# Mutating a nanobody against a bacterial nucleotidyltransferase domain protein

The target is a bacterial polymerase beta nucleotidyltransferase domain-containing protein.

Target sequence: MQIRERDLKILQAIFSRFASVRRVLLFGSRATGTARRASDIDLAVVAPEMSPSEWTELAEQVEESSIIYRIDLVRLDTLPEGTLKEYILREGIPIYQAGES

Starting nanobody, numbered sequentially along the chain: QVQLVETGGGLVQAGGSLRLSCVASGGSSSPIITGWFRQAPGKERDFVAGISSSGSTTYYQDSVKGRFTISRDNAKNTVYLQMNSLKPEDTAVYYCKAIYNDYDGGGGLYSVWGRGTLVTVSS

The predicted pose of the binder on its target:
Amino acid sequence: MQIRERDLKILQAIFSRFASVRRVLLFGSRATGTARRASDIDLAVVAPEMSPSEWTELAEQVEESSIIYRIDLVRLDTLPEGTLKEYILREGIPIYQAGES
Amino acid sequence: QVQLVETGGGLVQAGGSLRLSCVASGGSSSPIITGWFRQAPGKERDFVAGISSSGSTTYYQDSVKGRFTISRDNAKNTVYLQMNSLKPEDTAVYYCKAIYNDYDGGGGLYSVWGRGTLVTVSS
């Protein structure tokens, strides 16, 4: 399994369709103890104003994309305060920011 | 194994500039993405800037946008952080982090952190 920059650009194009998405962070699957998974991209989405219907549509567009890897989306702004949210904030690197090129 | 080494930290007066370097060594391919983080005394480590493997996409924390520029030289396996108009609030240990594909049989991603370089901005 190899993630390429073109895969990141496909994701960025999808996220850019949703004005409510502010940032998307890439965080490692090793922190979750999932090293035996075949191919996962773990993404945390910052979208505090996104509606549930917009979230469903975003997830659908990611699933229908040409990316062949499994993409796990986590909504950061709805996660409870705790170790996972703190880890994502401390370790994640943005791969998308609204109004950024 | 990939190792990341940061250089370029030091003491600088407010309004001054520094350029940090993050040099990757080891037999691995290019990272998917490389970022700079910083940790001020008594605070959590924060994202500062990030750059894609080709250098075509960059990301910045709002407080540094317009003052800091991230760039890379792939021939040297080096990512730079040009820090201009430095403020005392920028005082921190700056860390480089890169995320790589794990090409071994199981796949997945792994992260590498550098040891950090201290930047002190005096008023």

All structures and binding effects described here are computed, and none is measured.

## Round 1: S52D and S54Y

Together, the CDR2 mutations S52D and S54Y are predicted to be damaging. Both serines originally hydrogen-bond to E5 on a target helix. D52 only grazes target Q12, while Y54 lies against target R4, E5 and L8 and bonds to the backbone of I3. Binder S56 also loses its bond to E5, and N101 no longer nestles against I3.

The pair dismantles a cluster of hydroxyls around a carboxylate and introduces a like charge nearby. Either could explain the loss, and the starting design remains the baseline.

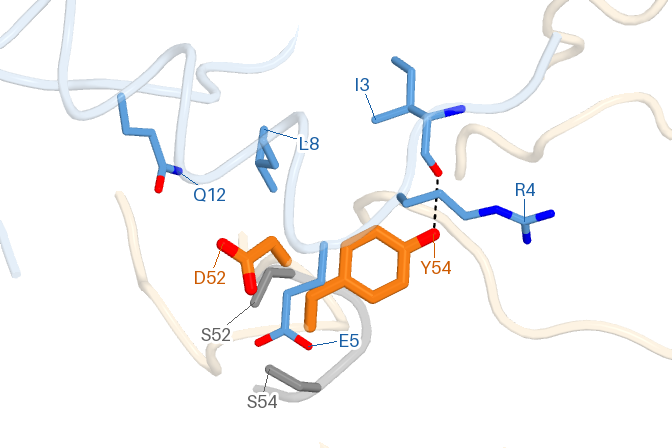
S52D and S54Y beside target I3, R4, E5, L8 and Q12, with old side chains in gray, new ones in orange and target residues in blue. Here and below, any dashes link polar atoms that lie close in one sampled model; some don't hold up in repeat predictions, and the text doesn't count them.

## Round 2: G107L

G107L, in CDR3, is predicted to be tolerated, with no clear gain. The glycine only brushes target M1, whereas leucine settles against it. Two hydrophobic side chains meet, but a chain terminus is often mobile and may offer little shelter from water. The baseline keeps G107.

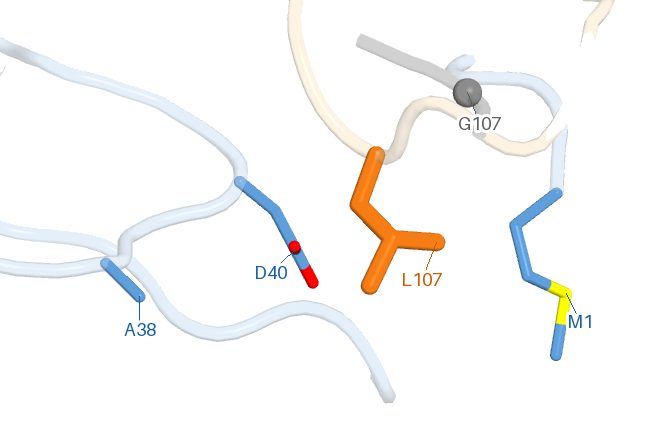
G107L with target M1, A38 and D40.

## Round 3: S56T

The prediction for S56T in CDR2 is neutral. Serine hydrogen-bonds to target E5, while threonine, despite keeping a hydroxyl, makes only slight contact with E5 and K9. This bond appears dispensable, perhaps because binder S52 and S54 also serve E5. The mutation is not retained.

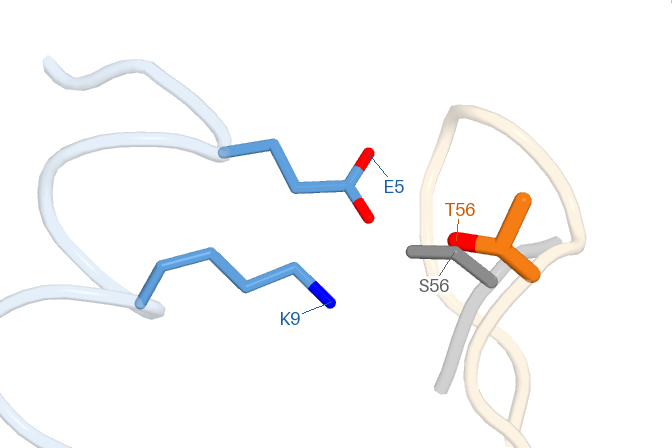
S56T with target E5 and K9.

## Round 4: Y59F

Y59F, in CDR2, is predicted to be advantageous. Tyrosine covers the target strand at P94, I95, Y96 and Q97 and hydrogen-bonds to Q12 and the I95 backbone. Phenylalanine gives up those bonds but covers the same stretch, and binder T57 gains a hydrogen bond to target K9.

The ring seems to be the useful part. A hydroxyl must shed water to enter an interface, and its new bonds may not repay that cost. Y59F joins the baseline.

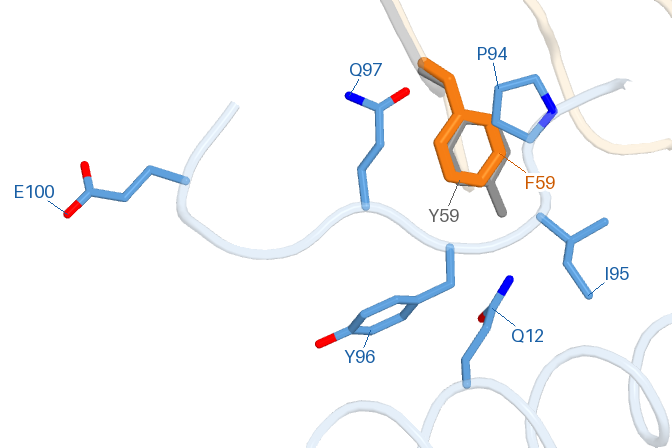
Y59F with target Q12 and the stretch from P94 to Q97.

## Round 5: G35L and L109N

Combining G35L in CDR1 with L109N in CDR3 is predicted to be severely damaging. In the baseline, G35 sits just within reach of target I93, and L109 rests on target I3, L26 and S29. The variant cannot be placed reliably on the target, so its contacts are unknown.

Leucine may crowd the space at position 35, and asparagine is a poor chemical match for the largely hydrophobic patch under position 109. The two effects cannot be separated, and both mutations are dropped.

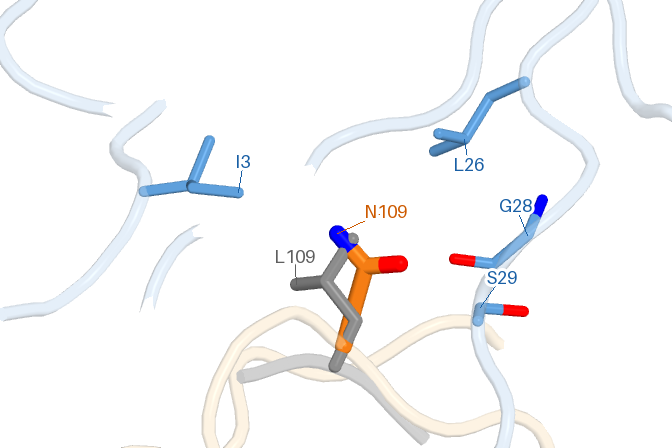
L109N near target I3, L26, G28 and S29, with the variant superimposed on the earlier design's pose.

## Round 6: S52F and I99V

S52F in CDR2 and I99V in CDR3 are jointly predicted to be advantageous. F52 exchanges the serine's hydrogen bond to target E5 for broad contact with E5, L8, K9 and Q12 on the helix and I95 on the strand. The shorter V99 withdraws from target L26 and I93, only skimming L26 and S29. Binder K97 also loses contact with I93.

An aromatic ring can cover both hydrophobic residues and the carbon stems of polar ones, which makes F52 a plausible source of the gain, although neither mutation is tested alone. Both enter the baseline.

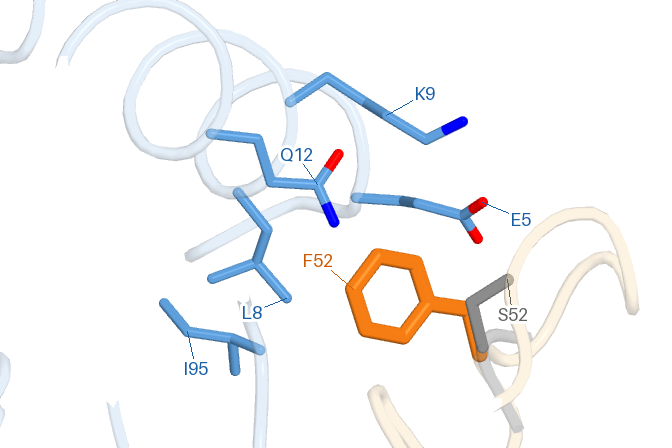
S52F with target E5, L8, K9, Q12 and I95.

## Round 7: I33T

A single CDR1 mutation, I33T, is predicted to be highly damaging. Both residues lie against target I93, though the variant loses the hydrogen bond from binder S53 to target E5 and the contact of binder L109 with target S29.

These changes do not readily explain so large an effect. Threonine is smaller and more polar, so it may seal the hydrophobic surface less well or give the loop less support. I33 stays.

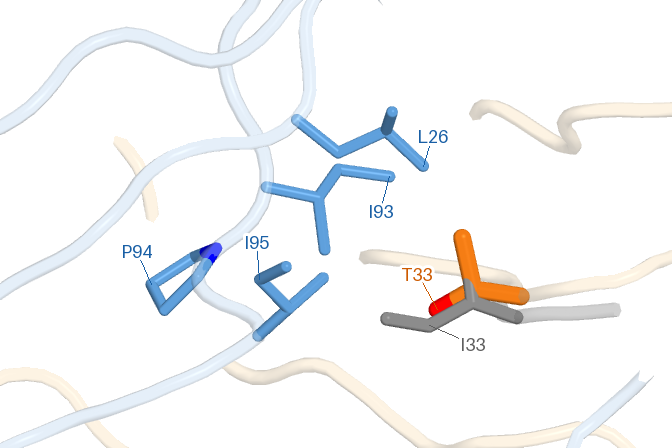
I33T with target L26, I93, P94 and I95.

## Round 8: I32L

Next door in CDR1, I32L is predicted to be advantageous. Leucine keeps the isoleucine's contacts with target I3 and L8 and adds R4. Elsewhere, binder I33 reaches target L8, Y110 meets target R30, and S111 forms a backbone-to-backbone hydrogen bond with R30.

The two side chains are isomers, so the benefit probably comes from shape: branching farther from the backbone may let the neighboring loops seat more closely. The baseline takes up I32L.

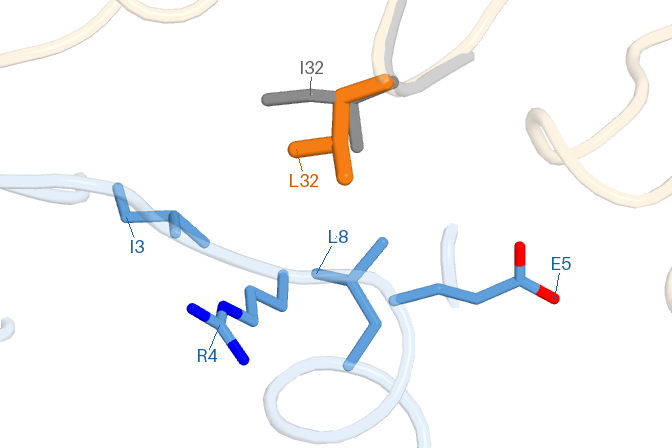
I32L with target I3, R4, E5 and L8.

## Round 9: Y103Q

Y103Q in CDR3 is predicted to be tolerated. Tyrosine leans on target Q2 and hydrogen-bonds to it, whereas glutamine finds no lasting partner. The loss has little computed effect, suggesting that water can readily replace this contact near the target's terminus. The baseline is unchanged.

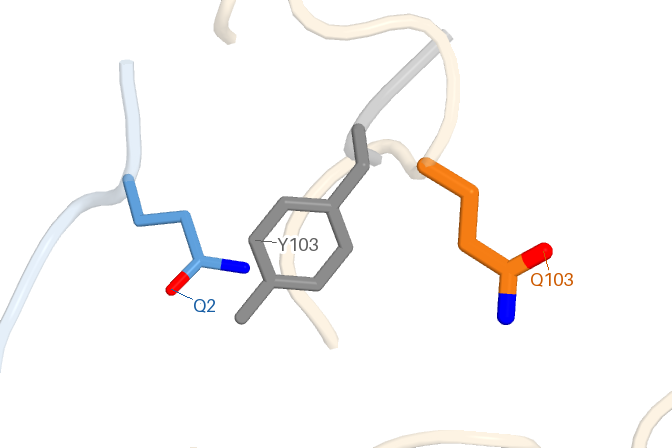
Y103Q with target Q2.

## Round 10: G106S

Little change is predicted for G106S, also in CDR3. Glycine passes lightly by target M1, R36 and D40, and serine just as lightly by R30 and R36. The added hydroxyl gains no hydrogen bond from these arginines, which fits a position on the fringe of the interface. G106 is kept.

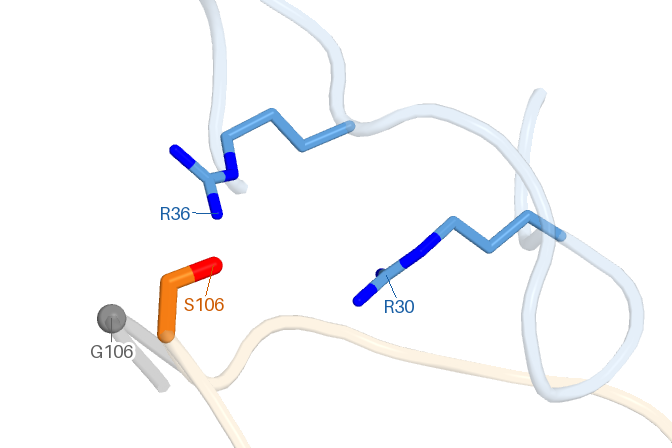
G106S with target R30 and R36.

## Round 11: P31S

In CDR1, P31S is predicted to be tolerated. Neither residue holds a consistent contact with the target. Binder S53 gains a backbone hydrogen bond to target E5 while S56 loses its bond to the same residue, an apparently even exchange. The rigidity of proline seems unnecessary here, but removing it brings no benefit, so P31 remains.

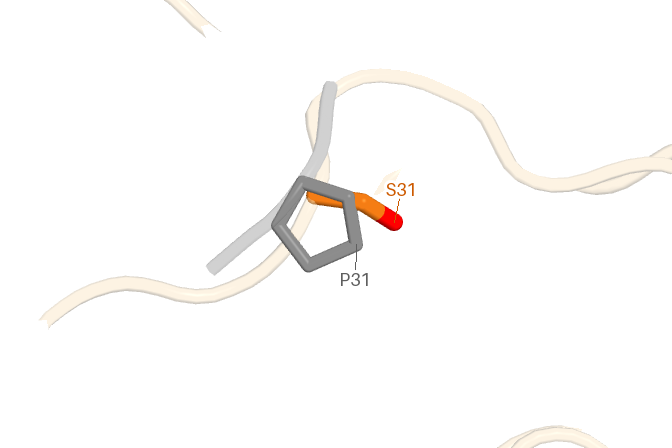
P31S, with no target residue near enough to be drawn.

## Round 12: S54Y and F59M

The CDR2 pair S54Y and F59M is predicted to be strongly damaging. Y54 touches target E5 without the serine's hydrogen bonds, and binder S53 and S56 lose theirs to E5 too. M59 still covers target P94, I95 and Y96 but misses Q97. The salt bridge from binder D102 to target R30 also disappears.

Both variants containing S54Y fare worse and lose bonds to E5, which casts suspicion on the bulky tyrosine. It never appears alone, however, and flexible methionine may also be a poor substitute for a flat ring. Neither mutation is carried forward.

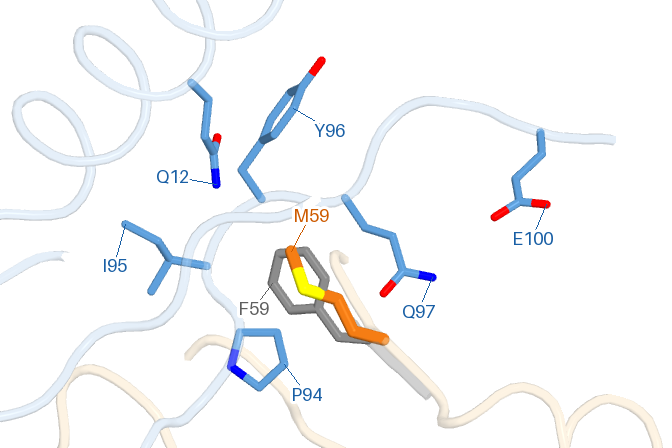
F59M with target Q12 and the stretch from P94 to Q97.

## Round 13: G35A

G35A in CDR1 is predicted to be tolerated, without improving on the baseline. The methyl group turns a marginal contact with target I93 into a close one. Binder K97 also gains contact with I93, but F47 loses it, and W113 loses its hydrogen bond to target E91.

There seems to be room for a methyl at the price of some rearrangement, which does not establish room for the leucine of round 5. The baseline keeps glycine.

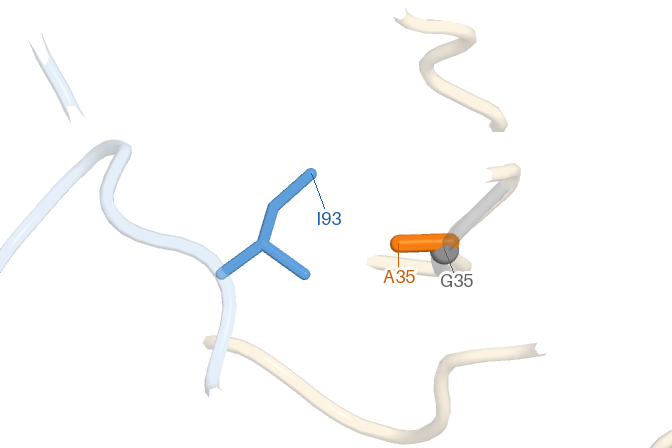
G35A with target I93.

## Round 14: Y110R

For Y110R in CDR3, the predicted effect is neutral. Tyrosine lies along target R30, whereas arginine only grazes S29. Target R30 also loses its salt bridge with binder D102 and its backbone bond with L109, and binder Y103 loosens from target Q2.

Like charges may push the arginines apart, yet the contacts do not explain why this costs so little. Y110 stays in place.

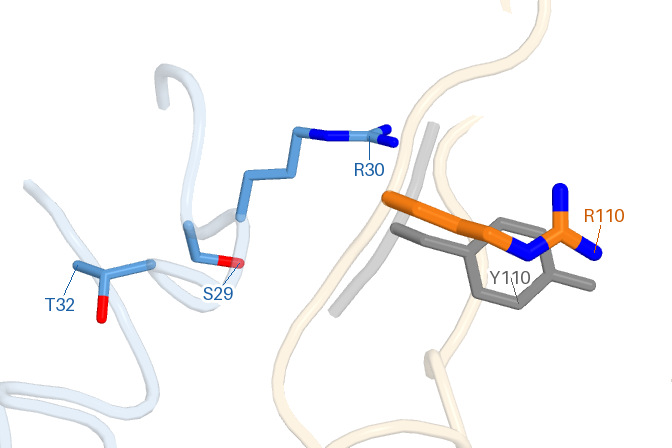
Y110R with target S29, R30 and T32.

## Round 15: N101S

N101S, in CDR3, is predicted to be tolerated. Like asparagine, serine sits against target Q2 and I3 and hydrogen-bonds to the I3 backbone, so either small polar residue appears able to do the job. Binder Y103 loses its hold on Q2, again at little apparent cost. The mutation is not adopted.

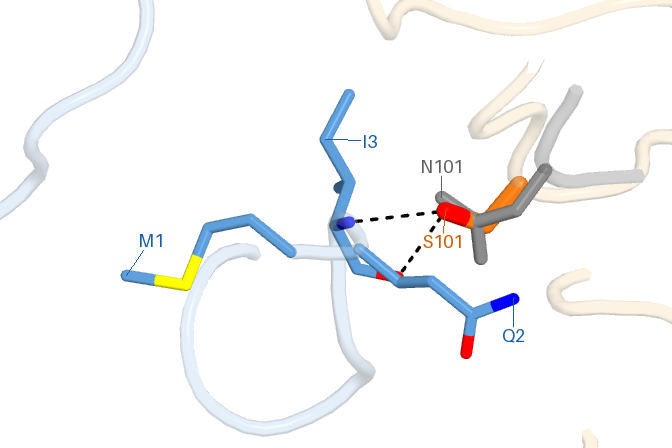
N101S with target M1, Q2 and I3.

## Round 16: Y103N

Y103N is predicted to make no appreciable difference. The CDR3 tyrosine's close, hydrogen-bonded contact with target Q2 gives way to a faint touch on M1 and Q2. As with glutamine in round 9, an amide replaces the ring without clear penalty, suggesting that this position contributes little. The baseline retains Y103.

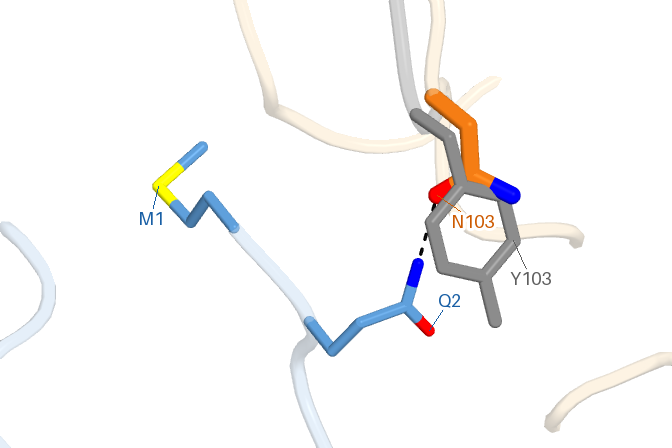
Y103N with target M1 and Q2.

## Round 17: S56Y

The CDR2 mutation S56Y is predicted to be tolerated. Serine now hydrogen-bonds to target E5 and K9, while tyrosine makes no persistent target contact. Binder Y110 and S111 also let go of target R30. Since threonine is accepted too, position 56 probably has room to spare and supplies only optional bonds. S56 is kept.

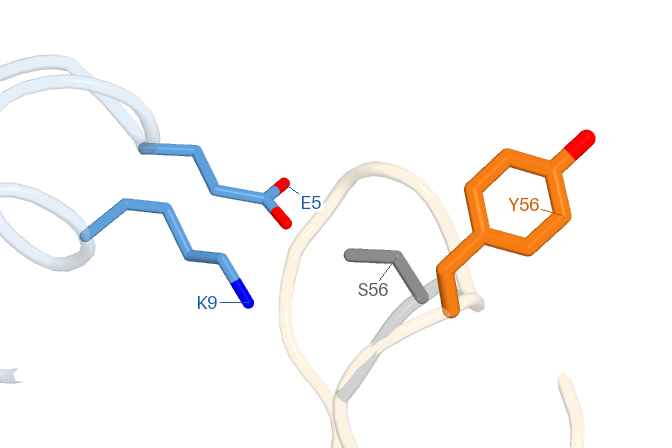
S56Y with target E5 and K9.

## The resulting design and what the target favors

The best design is the baseline from round 8, carrying I32L, S52F, Y59F and I99V. It is predicted to bind far better than the starting nanobody, and its interface is modelled with confidence.

Final sequence: QVQLVETGGGLVQAGGSLRLSCVASGGSSSPLITGWFRQAPGKERDFVAGIFSSGSTTFYQDSVKGRFTISRDNAKNTVYLQMNSLKPEDTAVYYCKAVYNDYDGGGGLYSVWGRGTLVTVSS

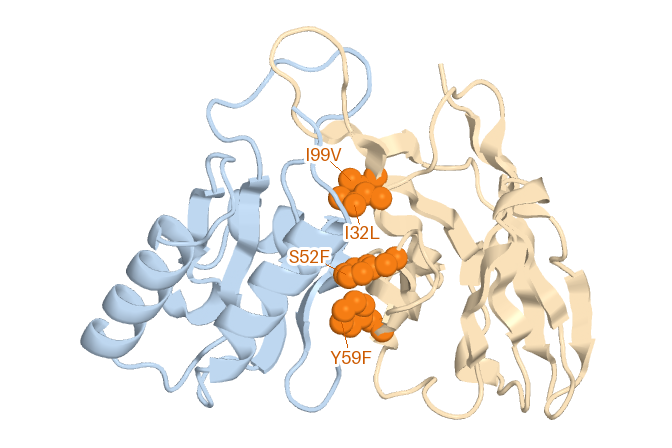
The whole final complex, with the target in pale blue, the binder in pale orange and the side chains that differ from the start as orange spheres.

The predictions favor well-fitted hydrophobic side chains at the center of the interface. Binder position 32 prefers leucine against target I3, R4 and L8, and position 33 prefers isoleucine to threonine against L8 and I93. Position 59 favors phenylalanine over the target strand from P94 to Q97. F52, spanning the helix and I95, is also favored, though only in combination with V99. Binder L109 covers target I3 and L26.

Polar contacts surround this center in the model. Binder S53 and S54 supply small hydrogen-bond donors to target E5, and asparagine or serine at 101 meets the I3 backbone. Target E91 forms salt bridges with binder R45 and K97 and a hydrogen bond with W113, although these residues are never mutated and their importance is untested. Binder positions 31, 56, 103, 106, 107 and 110 accept the substitutions tried without clear gain.

The clearest thing to avoid, according to the predictions, is a smaller, polar residue such as threonine at 33. Tyrosine at 54, aspartate at 52, methionine at 59, leucine at 35 and asparagine at 109 also warrant caution, though each is seen only as part of a damaging pair.